Designing a minibinder for bacterial acyl carrier protein

The target is bacterial acyl carrier protein: MIEARERIRTYIVENFLFGDDRGLDDSTSFLDSGIIDSTGILELIGFLEDSFALKVADDELVPENLDSIDCLVRFMALKKAP

The starting binder is: SREREERERRRREILEERVRRMRERYSSPEDYEELKDTIRKMEVLLDYFRRGESEADLERYEDLLENYRKAKELLEELERRR

The two are predicted to dock like this:
């Protein structure tokens, strides 16, 4: 999970923050901060599905699962748990 | 007013970039089913934000709706090429 957190952070910094990681904490809300817009959330989901070979179901597609690095890491841990 | 016009231009540039990336990702008829899945995810998020009662949720809905319309156009293009 530490590797996943770092890969997710790197993706966000490069694709939404243009390499500048100032202002991004693991608990920062993507939507409230404006770092990632609603369309960007879908791009982020595509990255997760491709990079980690997982599928986000329609009922899992809620900001509570997806709206921060902490949310994403927790969500991915639940998906991998038996 | 000039600041408003510059801000609007930057928003349009961001939208154009997102549309361009979507067209690259779903560039061939074999991508039709994956794009349909993404569009379904857009519909789930649209419904989520529509049910929200805040101005922020309305803005998120309207931004996503614009991209949703472009995705639907792309789906029709891929369908014609199948």
């Amino acid at each position: 999970m530490i590797e996943a957190r770092e890969r997710i952070r790197t993706y966000i910094v490069e694709n939404f923050l243009f390499g500048d990681d100032r202002g991004l904490d693991d608990s920062t809300s993507f939507l409230d901060s404006g770092i990632i817009d609603s369309t960007g959330i879908l791009e982020l989901i595509g990255f997760l599905e491709d990079s980690f070979a997982l599928k986000v179901a329609d009922d899992e597609l809620v900001p509570e699962n997806l709206d921060s690095i902490d949310c994403l890491v927790r969500f991915m841990a639940l998906k991998k748990a038996p | 007013s000039r600041e408003r016009e510059e801000r609007e231009r930057r928003r349009r540039e961001i939208l154009e970039e997102r549309v361009r990336r979507m067209r690259e990702r779903y560039s061939s008829p074999e991508d039709y089913e994956e794009l349909k899945d993404t569009i379904r995810k857009m519909e789930v998020l649209l419904d989520y934000f529509r049910r929200g009662e805040s101005e922020a949720d309305l803005e998120r809905y309207e931004d996503l709706l614009e991209n949703y319309r472009k995705a639907k156009e792309l789906l029709e293009e891929l369908e014609r090429r199948r």

All structures and binding effects described here are computed predictions, not laboratory measurements.

What is the net effect on binding when the starting binder receives M42L and L64F? A predicted net loss. Binder position 42 still contacts target L42, but the bulkier F64 keeps target S38 while losing T39, and binder R18 loses its salt bridge to target E43. Either mutation could be responsible. The starting design remains the incumbent, the best so far and the basis of the next mutant.

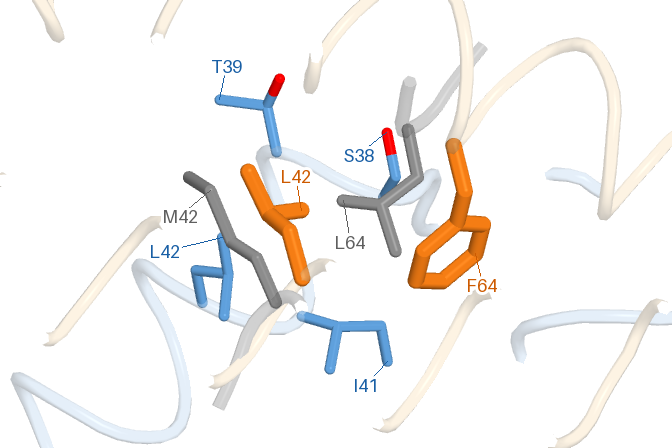
M42L and L64F with target S38, T39, I41 and L42, showing old side chains in gray, new ones in orange and target residues in blue. Each close-up shows one of several predicted models, with close polar atoms joined by dashes; a bond that most other predictions lack is treated as absent in the text.

Is the mutant with R25E and Y48F a weaker or stronger partner for the target? Much weaker, the model predicts. It cannot be placed reliably, so its contacts are unknown. In the incumbent, binder R25 pairs with target D50 and binder Y48 rests against target P63. Charge repulsion near D50 is a plausible cause, though the missing tyrosine hydroxyl may also matter.

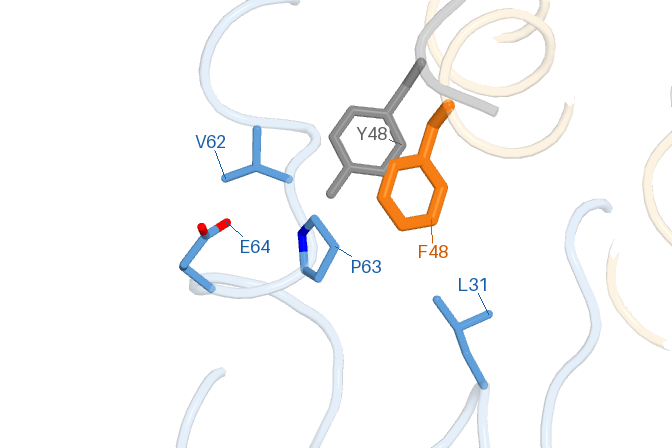
Y48F with target L31, V62, P63 and E64.

Are R25Q and R60H together enhancing, neutral or detrimental for affinity? Neutral, by prediction, so the incumbent stays. Binder Q25 loses the salt bridge to target D50, while binder H60 keeps target L31 but gives up D32 and S38. Both salt bridges appear dispensable.

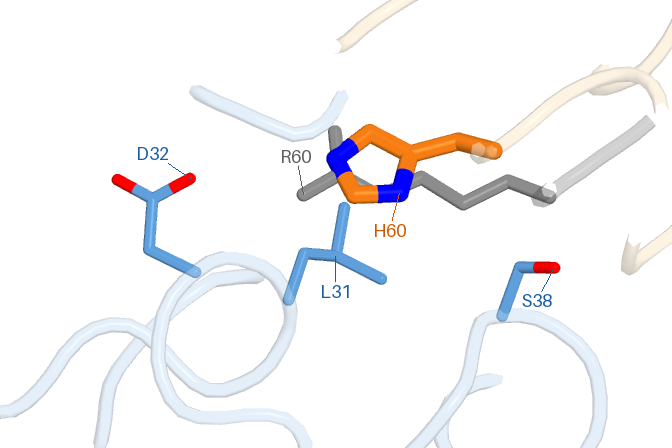
R60H with target L31, D32 and S38.

Is binding preserved, improved or reduced following F49Y? Improved in the model, and this mutant becomes the incumbent. On the binder's second helix, F49 lies against target L31 and S38. Tyrosine gives up L31 but adds a hydrogen bond to S38. Matching a polar ring to this serine probably explains the gain, which comes even though binder R25 loses its bridge to target D50.

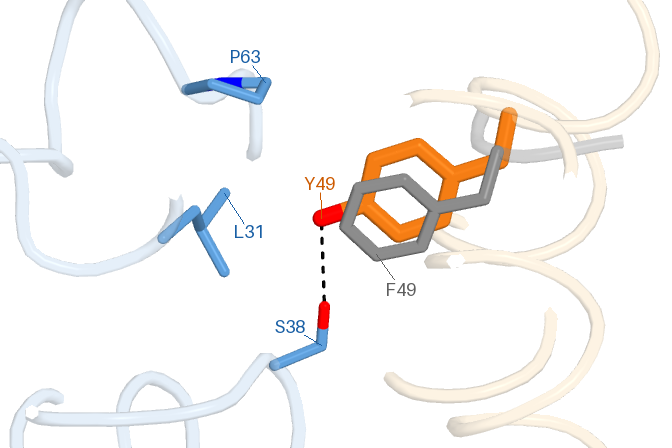
F49Y with target L31, S38 and P63.

Does adding L15R and R60H reduce binding? No, predicted binding increases, and both mutations are carried forward. On the binder's first helix, L15 has no stable contact, whereas R15 grazes target D37. Binder H60 retains target L31 without the arginine's bridge to D32. A positive charge near the acidic D37 may help, but the contacts do not clearly explain the gain.

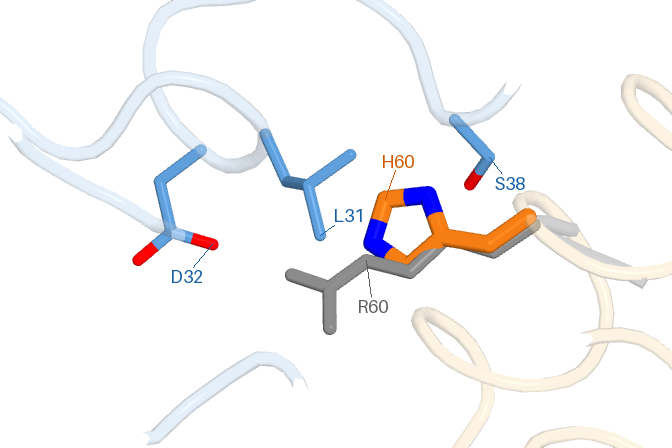
R60H with target L31, D32 and S38.

Suppose K41I is introduced: what happens to binding? It is expected to weaken sharply, and no reliable bound arrangement emerges. Binder K41, on the second helix, lies against target L42 and L61 and forms a salt bridge with E49. Lysine offers a long hydrocarbon stem and a charged tip, and the short, branched isoleucine presumably cannot fill both roles.

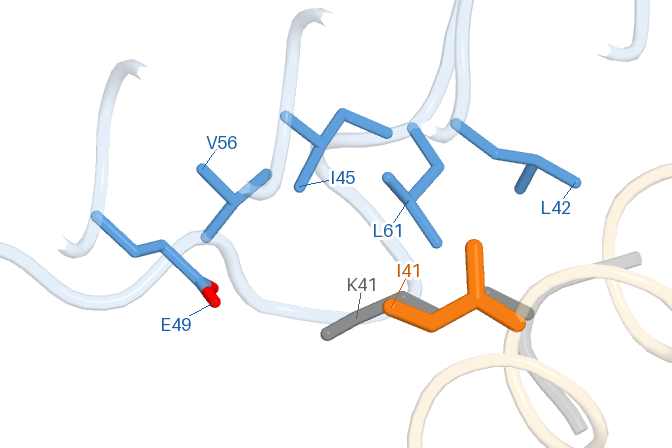
K41I with target L42, I45, E49, V56 and L61.

What is the net effect of altering the incumbent by R18K? A net loss in computed binding. Binder R18, on the first helix, touches target F16 and T39 and pairs with E43. Lysine exchanges all of these for a salt bridge to target D37. Since the charge is unchanged, arginine's reach and broad, flat tip seem to be what this site favors.

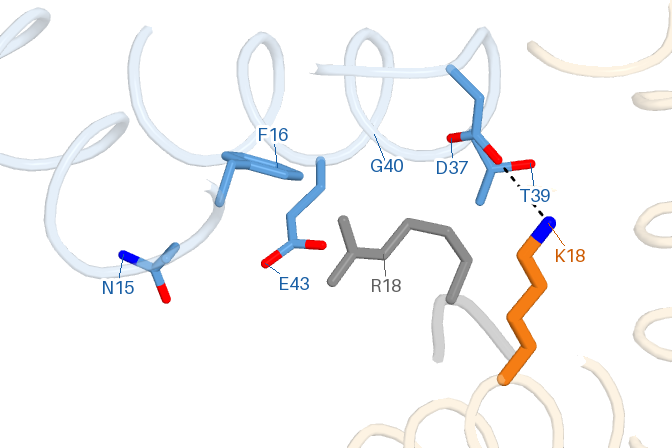
R18K with target F16, D37, T39 and E43.

Do R20E and Y49F make the binder a weaker or stronger partner? Weaker, according to the prediction. Binder position 20 has no lasting target contact either way. Binder F49 returns to target L31 and loses the hydrogen bond to S38, while binder R18 switches from target E43 to D37. This agrees with the earlier benefit of F49Y alone, although the charge reversal may contribute.

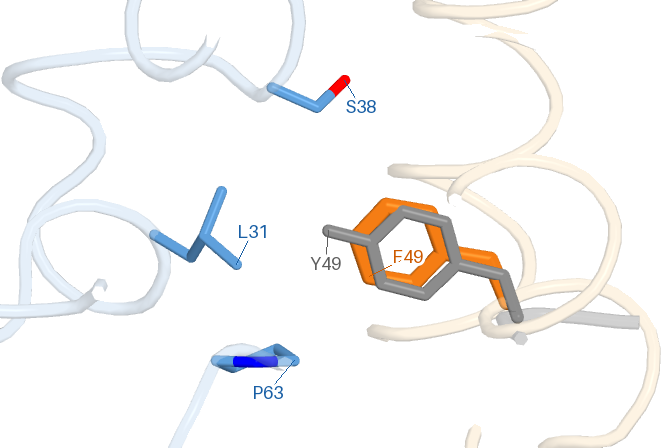
Y49F with target L31, S38 and P63.

How would you classify I14L with L64M: enhancing, neutral or detrimental? Detrimental to modelled affinity. Binder I14 sits against target D37, whereas leucine only skims G34, I35 and D37. On the binder's third helix, M64 extends beyond target S38 to T39 and L42, and binder K41 now lies near the similarly charged target K55. Touching more residues need not mean a better fit, and neither mutation can be singled out.

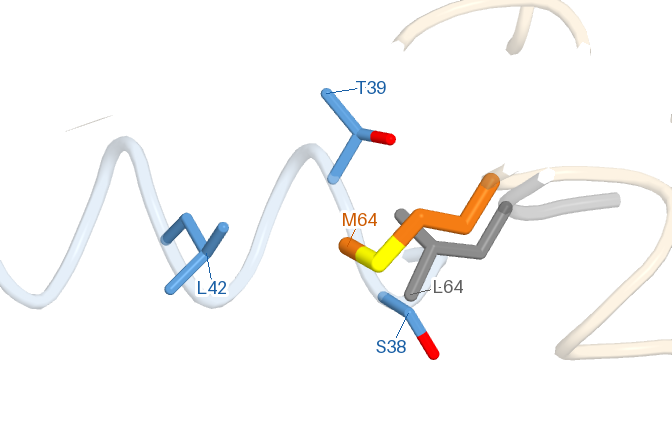
L64M with target S38, T39 and L42.

Is binding preserved, improved or reduced after K41Y and M42Q? Greatly reduced, the model suggests. Binder Y41 adds contacts with target I45 and V56, but replaces the salt bridge to E49 with a hydrogen bond. Binder Q42 puts a polar amide beside the hydrophobic target L42, and binder R18 loses its bridge to target E43. A need for charge at position 41 would fit both this result and K41I, though M42Q may share the blame.

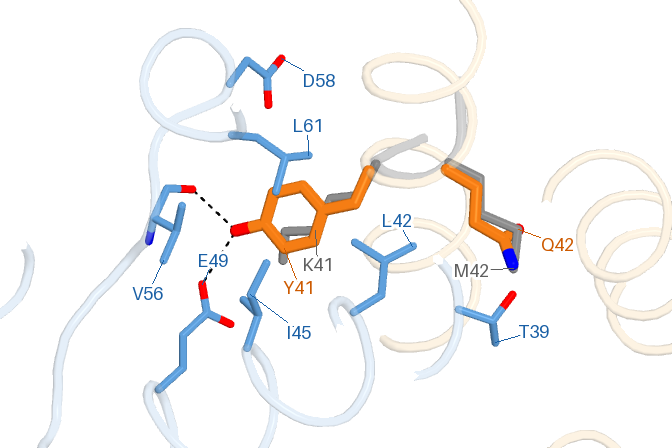
K41Y and M42Q with target L42, I45, E49, V56 and L61.

Do R25K and R40Q reduce binding? No, predicted binding holds, and the incumbent is unchanged. Binder position 25 loses a marginal contact with target D50, and position 40 loses its salt bridge to target D58. Neither interaction seems to contribute much.

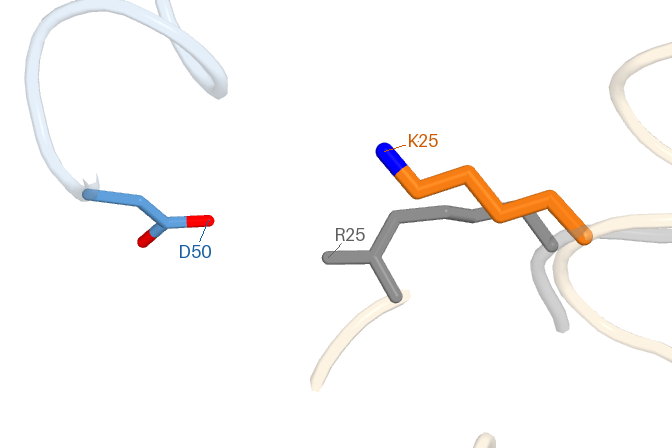
R25K with target D50.

Suppose R40Q is made alone: what happens to binding? The model expects little change, and the mutation is not kept. The bridge from the binder's second helix to target D58 again disappears. Charged groups must shed water to pair up, which may cancel much of this bridge's benefit.

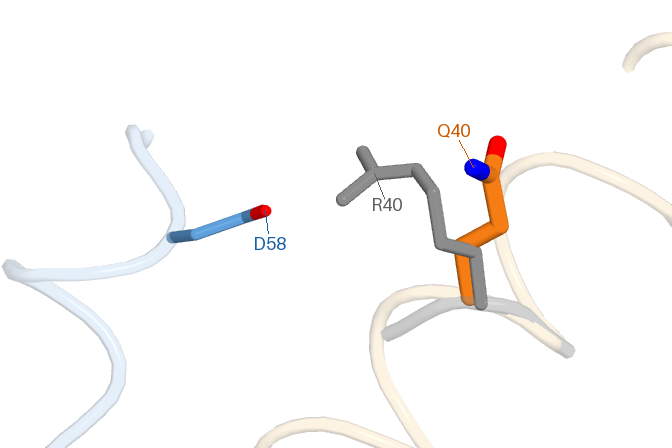
R40Q with target D58.

What is the net effect of R21L with T38L? No net effect is predicted, so neither is adopted. Binder L21 gives up the salt bridge to target E43 and only brushes N15. Binder L38 settles against target L42 and E43, where threonine scarcely reaches L42. The added contact may offset the lost bridge, or both changes may matter little.

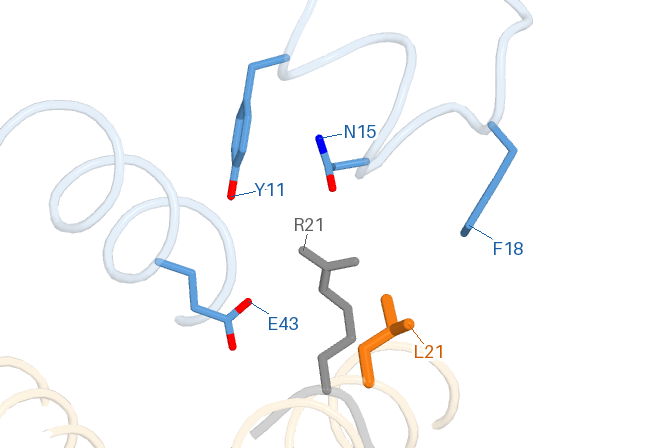
R21L with target Y11, N15, F18 and E43.

Is the mutant carrying I14T and L45Q a weaker or stronger partner? Weaker, it appears from the model. Binder T14 keeps target D37 and adds a hydrogen bond to the backbone of G34. Binder Q45, on the second helix, keeps target L42 but loses L61. A polar side chain probably suits these leucines poorly, although L45Q is not tested alone.

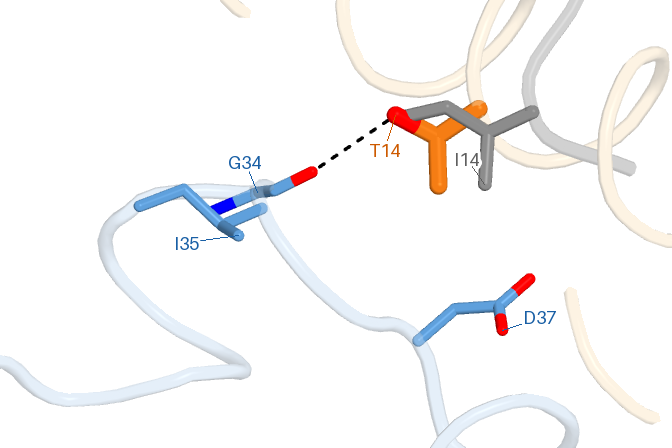
I14T with target G34, I35 and D37.

Is the effect of I14M with R21H enhancing, neutral or detrimental? Enhancing for predicted affinity, and this mutant becomes the incumbent. The flexible binder M14 keeps target D37 and also reaches the hydrophobic I35. Binder H21 stays against target E43, with a hydrogen bond replacing the salt bridge. The extra nonpolar contact is a plausible benefit, but the credit belongs to the pair.

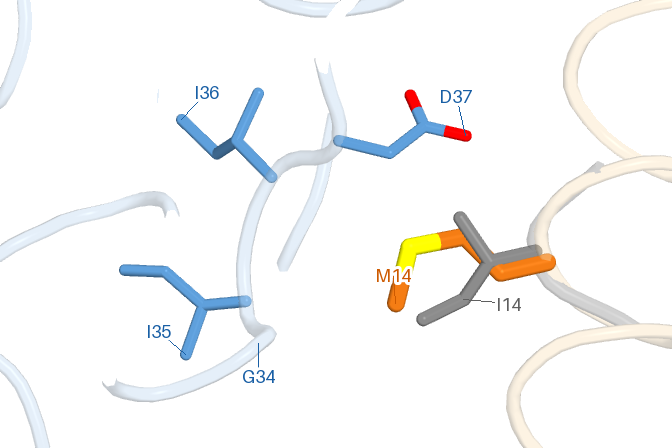
I14M with target G34, I35, I36 and D37.

Is binding preserved, improved or reduced following P29A and L58R? Preserved, as computed, and the incumbent stands. Neither binder position, on the second and third helices respectively, engages the target consistently before or after. Binder H21 loses contact with target E43 at no evident cost, suggesting that this hydrogen bond is not essential.

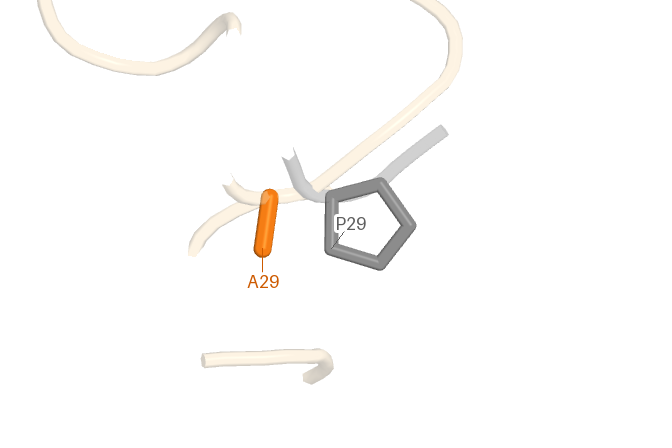
P29A, with no target residue close enough to be drawn.

Does T38V reduce binding? No, modelled binding holds, and the mutation is left out. Neither threonine nor the similarly sized valine at binder position 38 makes a steady contact here, so exchanging a hydroxyl for a methyl probably has little to act on.

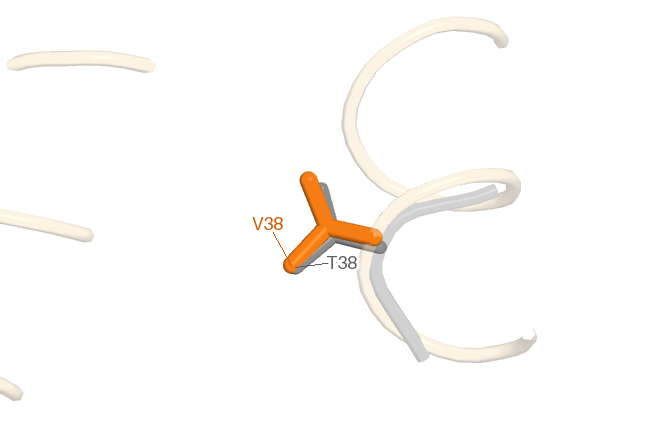
T38V, with no target residue close enough to be drawn.

The best design overall carries I14M, L15R, R21H, F49Y and R60H, and is predicted to bind far better than the starting binder, with a confidently modelled interface.

Its sequence is: SREREERERRRREMREERVRHMRERYSSPEDYEELKDTIRKMEVLLDYYRRGESEADLEHYEDLLENYRKAKELLEELERRR

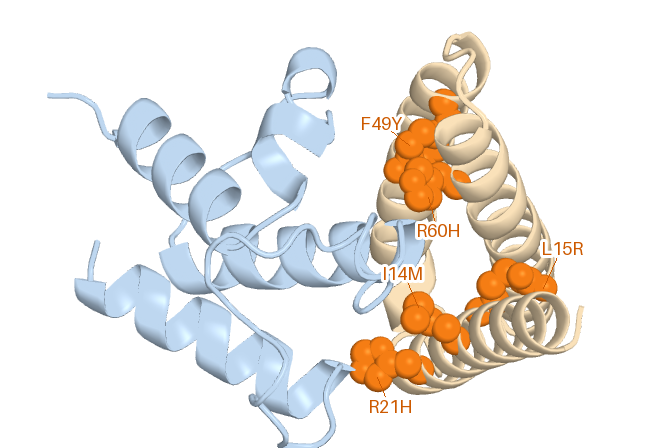
The final complex, with the target in pale blue, the binder in pale orange and side chains that differ from the start as orange spheres.

Against this target, the predictions favor well-placed positive charges alongside hydrophobic contacts. The clearest evidence, from single mutations, supports three binder residues: R18, spanning target F16, T39 and E43; K41, joining target E49 and L61; and Y49, hydrogen bonding to target S38. Paired mutations more tentatively support nonpolar M42 and L45 against target L42, leucine at 64 beside target S38, and methionine at 14 reaching target I35. That methionine is favored in combination with H21, as R15 is with H60.

The predictions argue against lysine at binder position 18, phenylalanine at 49 and uncharged replacements at 41. Less certainly, they disfavor glutamine against the target's leucines, phenylalanine or methionine at 64, and an acidic residue near target D50. Salt bridges to target D32, D50 and D58 appear optional, so the binder's positive charge seems best directed at target E43 and E49.